User: The target is large ribosomal subunit protein bL20 from Listeria monocytogenes serovar 1/2a, and the binder is a 63-residue minibinder.

Target sequence: MPRVKGGTVTRKRRKKIVKLAKGYYGSKHLLFKVANQAVMKSYQYAYRDRRQKKRDFRRLWIARINAAARMQDLSYSKLMHGLKLAGIDINRKMLADLAVNDIASFNTLADSAKKALAK

Starting binder: EISVKEFINLYALFVLMVEEALPENHEEIKEQFVETFEENFGPVQPKLFKIFKELVEEFLEEQ

Backbone model:
Amino acid sequence: MPRVKGGTVTRKRRKKIVKLAKGYYGSKHLLFKVANQAVMKSYQYAYRDRRQKKRDFRRLWIARINAAARMQDLSYSKLMHGLKLAGIDINRKMLADLAVNDIASFNTLADSAKKALAK
Amino acid sequence: EISVKEFINLYALFVLMVEEALPENHEEIKEQFVETFEENFGPVQPKLFKIFKELVEEFLEEQ
Repeated sequence: MPRVKGGTVTRKRRKKIVKLAKGYYGSKHLLFKVANQAVMKSYQYAYRDRRQKKRDFRRLWIARINAAARMQDLSYSKLMHGLKLAGIDINRKMLADLAVNDIASFNTLADSAKKALAK
Repeated sequence: EISVKEFINLYALFVLMVEEALPENHEEIKEQFVETFEENFGPVQPKLFKIFKELVEEFLEEQ
């Protein structure tokens, strides 16, 4: 029976998801509701038990950049190509940090990329 | 109303959850995030909802 005990693993996974949500989201209600639903339906942390921590951080950086770029009507690929054409050399970690913590500077870079792509 | 920072971090959370989940649950995670975003922000921020939906759908197609 899937509901029999709500074992320790399920509670640990739910607690982990909620902790991650607090680190990435200011509004507790939305992320907590979504995280809780995912834990109840999914018990899949063990699938990701691998040596890919470096890759996971890079994908997180790319995810943040892509979200911010899409708000400026740019895909991640277009943004990066435009920055290269504009001669702006910035690593993905720094660009992701700008997206989250200094969106005005990110948008300035995005505008530079748009101008370069329009040529 | 969701702020730019909250939007960015919500999408980042989606990516983290998909990467930690078994592939058979990826579509369900997407549905949960899309439904929750629509319930909370869809009527007041429909452009952001469209963008969020596009982001999550595109990510899963890359998986």

What is the site like?

Advisor: It is mostly helical. The binder's first and third helices meet a stretch of the target where nonpolar A63, A67 and M71 lie among charged D56, R59, R64 and R70, while its second helix lies by target V34 and K41. All structures and outcomes here are computed rather than measured, so real binding may differ.

User: What does E19M+F49L do in the first round?

Advisor: Predicted binding is stronger, and both changes are carried forward. Binder E19, in helix 1, forms a salt bridge with target R59 but also sits near the negative D56. Methionine still lies against R59, and plausibly gains by avoiding that repulsion. Position 49, in helix 3, has no consistent target contact either way, though this round alone cannot separate the changes.

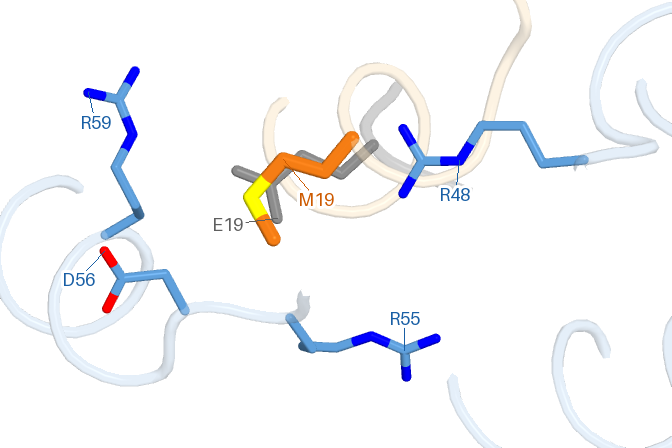
E19M beside target R48, R55, D56 and R59, with the old side chain gray, the new one orange and target residues blue. These views use one predicted model apiece and draw its polar contacts as dashes; only those that persist from model to model count as bonds in the text.

User: What about F7V+L55E on top of that?

Advisor: The design is predicted to bind far worse, so neither is kept. Binder F7 in helix 1 had rested on target M71, and L55 in helix 3 on N66, A67 and R70. The variant cannot be placed reliably, leaving its contacts unknown. Shrinking one hydrophobic side chain and charging another probably spoils the packing, but either could be responsible.

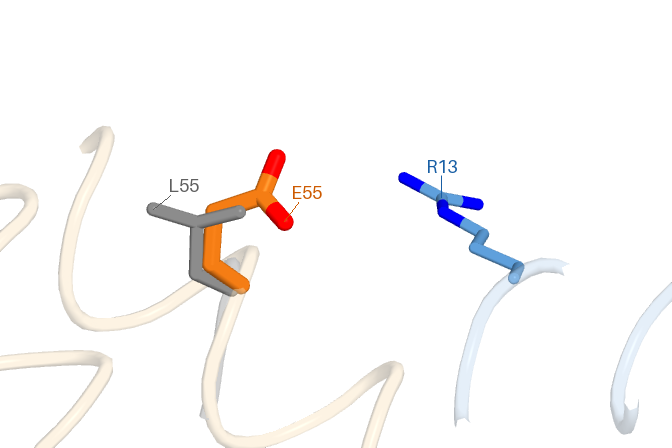
L55E near target R13, with the old binder overlaid on the new pose.

User: And E28D+Q32D, in helix 2?

Advisor: This pair is expected to reduce affinity and is dropped. The shorter D28 only grazes target Y45. Binder position 32 stays against K41, trading a hydrogen bond to the Q37 backbone for a salt bridge with K41 and a hydrogen bond to Y45. Those additions look favorable, so the contacts do not readily explain the loss.

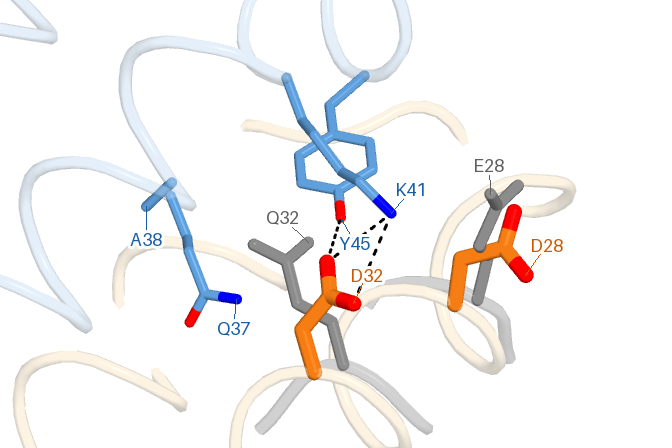
E28D+Q32D with target Q37, A38, K41 and Y45.

User: What happens with E28D alone?

Advisor: Predicted binding is about the same, and E28 stays. Either acid lies against target Y45. This suggests that the previous loss comes from Q32D, by itself or in combination with E28D.

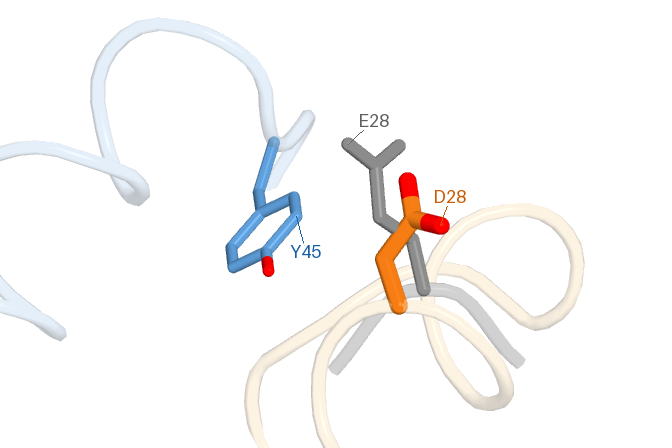
E28D next to target Y45.

User: How does L16M fare?

Advisor: Predicted binding is weaker, so leucine remains. From helix 1, binder L16 touches target I17 and L60, whereas methionine meets L20 in a shifted pose that also separates binder K5 from target V100. The branched leucine may fit this space better than a flexible, unbranched chain.

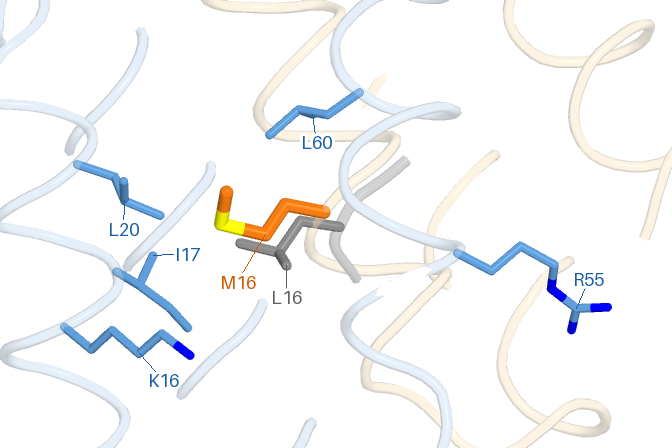
L16M among target K16, I17, L20, R55 and L60.

User: What comes of V4T+L48P?

Advisor: Expected affinity is essentially unchanged, and neither is adopted. The pose moves, but binder T4 in helix 1 touches target M71 and I103 just as valine does. In helix 3, position 48 only brushes M71 as either leucine or proline. Preserving those contacts may be why the pair is tolerated.

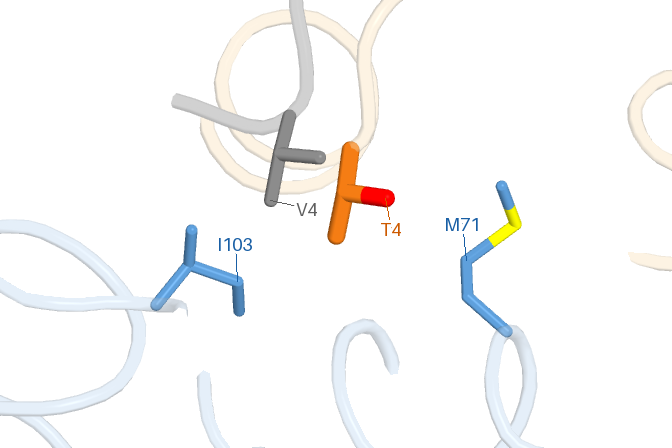
V4T with target M71 and I103.

User: And A21M, in the loop after helix 1?

Advisor: It is predicted to bind about equally well, so alanine stays. Binder A21 lightly touches target Y45, A46 and R48, while methionine settles against S42, Y45 and Y47. The longer side chain makes fuller contact, yet that brings no evident advantage.

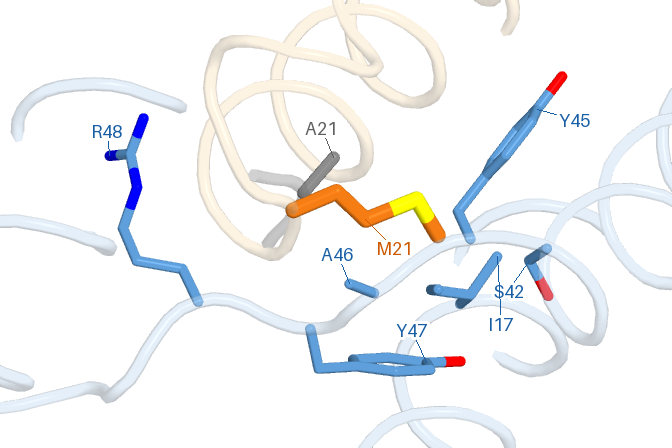
A21M near target S42, Y45, A46, Y47 and R48.

User: What does L13W do?

Advisor: It makes little difference to predicted binding and is not kept. Binder L13, in helix 1, contacts target I17 and A35, and tryptophan meets A38 instead as the pose adjusts. The large ring seems to exchange one nonpolar contact patch for another.

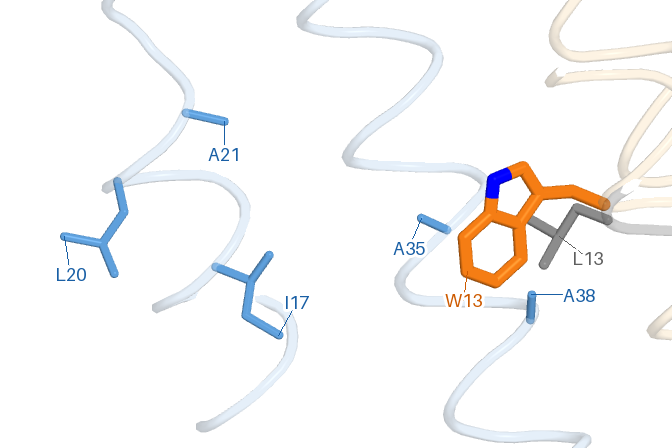
L13W among target I17, L20, A21, A35 and A38.

User: What about M19E, which restores the starting residue?

Advisor: The reversal is expected to reduce affinity, so M19 stays. Glutamate regains its salt bridge with target R59 in a shifted pose, but apparently that is worth less than methionine's nonpolar contact with the same arginine. Because binder L49 is present in both designs, this comparison isolates position 19 and supports crediting E19M in the first round.

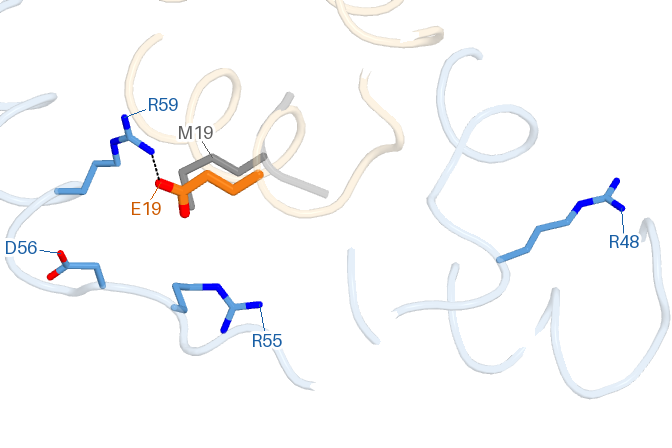
M19E beside target R48, R55, D56 and R59.

User: How about E62I, near the end of helix 3?

Advisor: Predicted affinity holds level, and the change is left out. Binder E62 has no lasting contact with the target, and isoleucine only skims R59 in a shifted pose. The position is probably too peripheral for added hydrophobicity to matter.

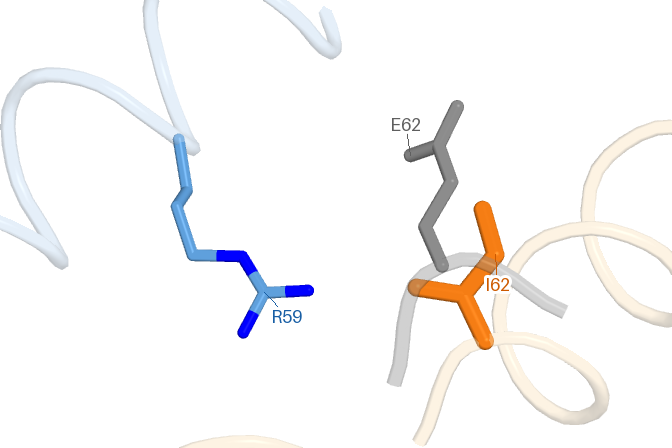
E62I near target R59.

User: And F33T?

Advisor: The design is predicted to bind much as before, and F33 is retained. This helix 2 ring leans on target A38, a contact that threonine gives up. The binder repositions and finds others, including its L16 against target Y43, which may compensate.

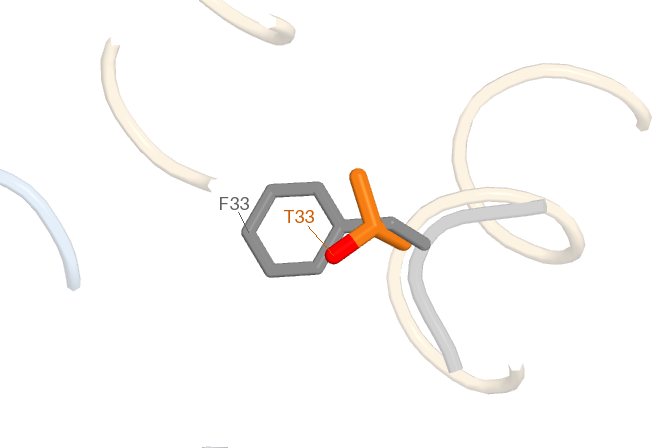
F33T with the old binder overlaid on the new pose and no target residue close enough to draw.

User: What is the effect of N40H?

Advisor: No real change in affinity is expected, so N40 stays. In helix 2, asparagine contacts target L30, while histidine lies against Y25 and hydrogen bonds to its backbone in an altered pose. The two arrangements appear to be an even trade.

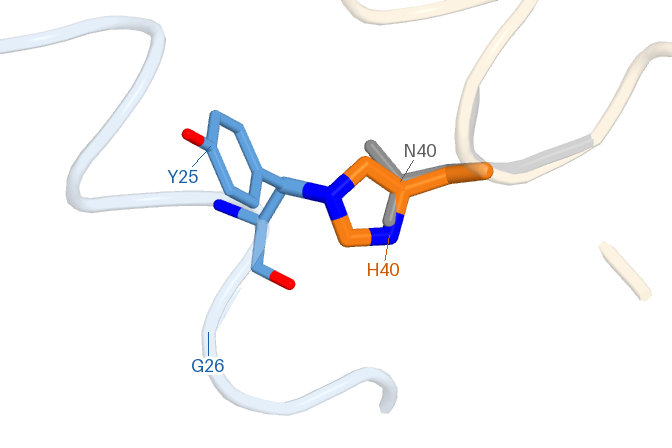
N40H by target Y25 and G26, with the old binder overlaid on the new pose.

User: What about L22M?

Advisor: Predicted binding is again similar, and leucine is kept. Binder L22, in the loop, just reaches target Y47 and R48. Methionine makes firmer contact with Y45 as the pose shifts, but as at position 21, extra packing from this loop seems to add little.

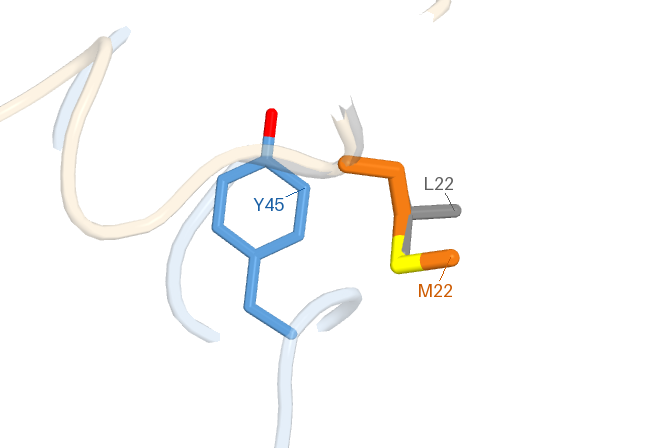
L22M by target Y45, with the old binder overlaid on the new pose.

User: How does M17R turn out?

Advisor: It is predicted to bind better, and joins E19M+F49L in the best design so far. Binder M17, in helix 1, touches target I17 and A38, whereas arginine lies against V39 in a shifted pose. Arginine can pack with its long stem while leaving its charged tip in water, which may suit this spot. No salt bridge appears, however, and the contacts do not clearly explain the gain.

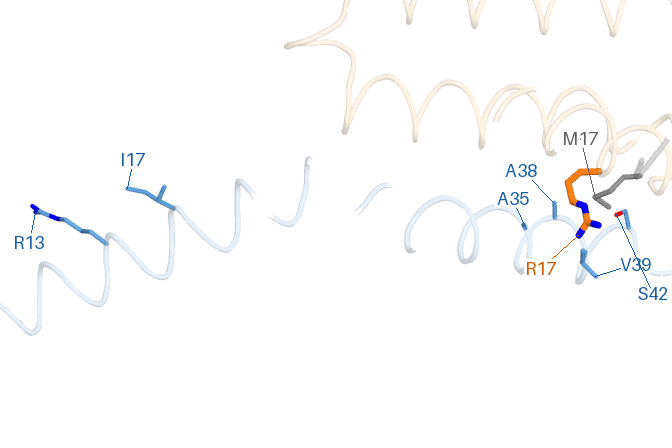
M17R among target R13, I17, A35, A38, V39 and S42.

User: What does V4P do on that background?

Advisor: This change is expected to enhance affinity and is carried forward. Proline keeps valine's contact with target M71 but loses I103. The pose shifts, bringing binder F7 against target A67, while binder R17 leaves V39 and binder N9 loses a hydrogen bond to R64. Proline is often tolerated in a helix's first turn, and its rigid ring may help seat helix 1 in a way that valine and the earlier threonine do not.

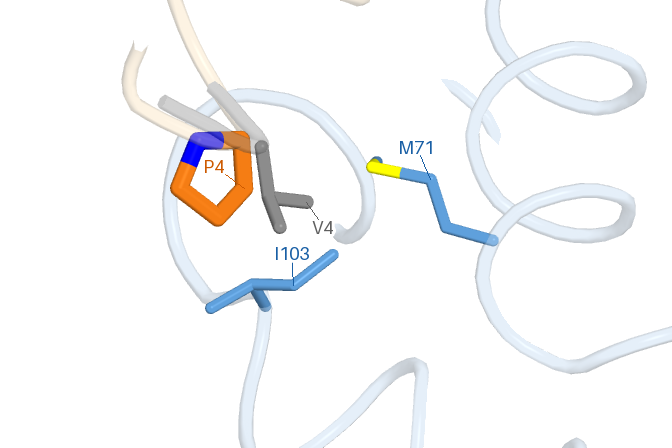
V4P with target M71 and I103.

User: And L22E?

Advisor: Predicted binding stays comparable, so it is not adopted. In the best design so far, binder L22 has no persistent target contact, and glutamate makes none either. Contacts elsewhere rearrange with the pose, but this loop position seems indifferent to the added charge.

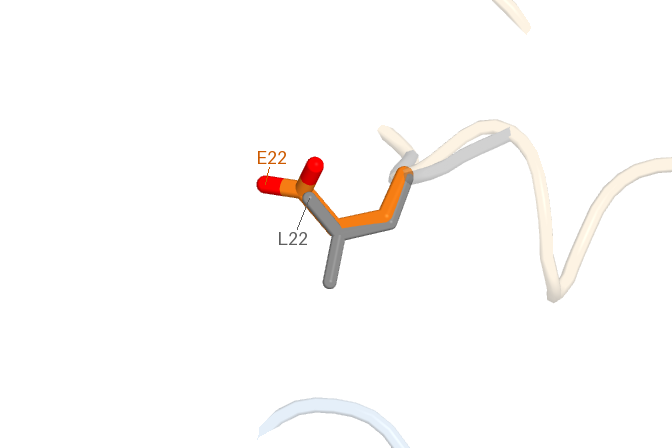
L22E with the old binder overlaid on the new pose and no target residue near enough to show.

User: What happens with Y11F+M19E?

Advisor: Predicted binding is far weaker, and both are discarded. In helix 1, binder F11 keeps tyrosine's contacts with target A63 and A67. M19 had lain against D56, R59 and L60; glutamate keeps only R59 of these, adding a salt bridge to it and a backbone hydrogen bond to Y47. The pose shifts, parting binder F7 from target A67 and binder V15 from L60. The earlier reversal makes M19E a likely contributor, but losing the tyrosine hydroxyl may also matter.

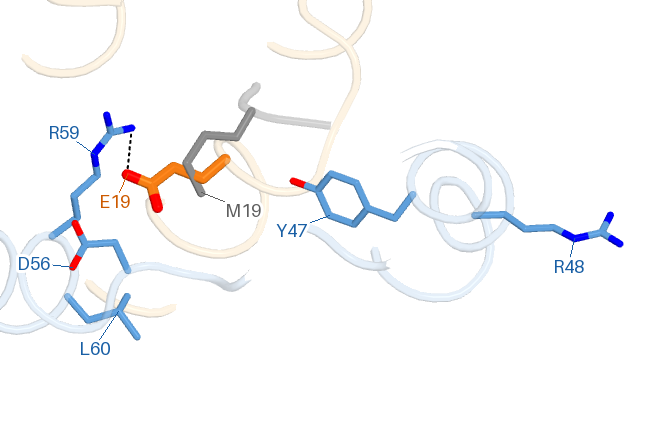
M19E with target Y47, R48, D56, R59 and L60.

User: Which design is best overall?

Advisor: The one carrying V4P+M17R+E19M+F49L, which is predicted to bind far better than the start and has a confidently modelled interface.

Final binder: EISPKEFINLYALFVLRVMEALPENHEEIKEQFVETFEENFGPVQPKLLKIFKELVEEFLEEQ

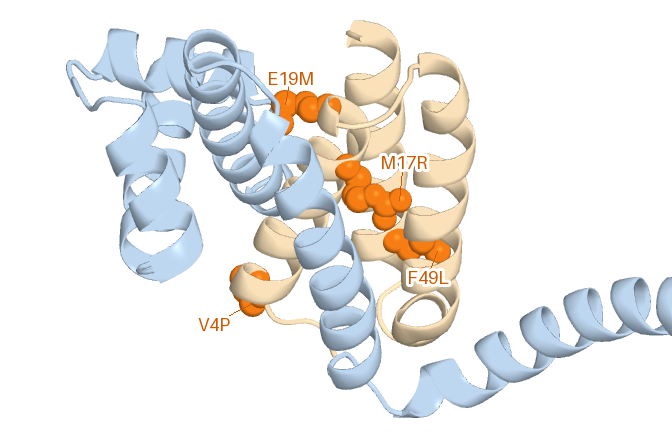
The whole final complex, with the target pale blue, the binder pale orange and side chains that differ from the start as orange spheres.

User: So what does this target want from a binder?

Advisor: The predictions favor a largely hydrophobic face on helices 1 and 3. Binder P4, F7, I8 and L48 gather around target M71, Y11 covers A63 and A67, and V15 meets L60 and A63. Binder L55 lies against target N66, A67 and R70, with E58 alongside forming a hydrogen bond to N66 and a salt bridge with R70. Of these, I8, V15 and E58 are never varied, so their importance is inferred from contacts alone.

Single changes favor proline over valine at binder position 4, leucine over methionine at 16, arginine over methionine at 17, and methionine over glutamate at 19. Position 19 shows why the whole neighborhood matters: target R59 offers a salt bridge, but acidic D56 and nonpolar L60 appear to make an uncharged side chain the better fit.

The predictions argue against glutamate at 19, against shrinking F7 together with charging L55, and against aspartate at 32, at least alongside D28. The single changes tried at 13, 21, 22, 28, 33, 40 and 62 leave predicted binding about the same, even where they add contacts.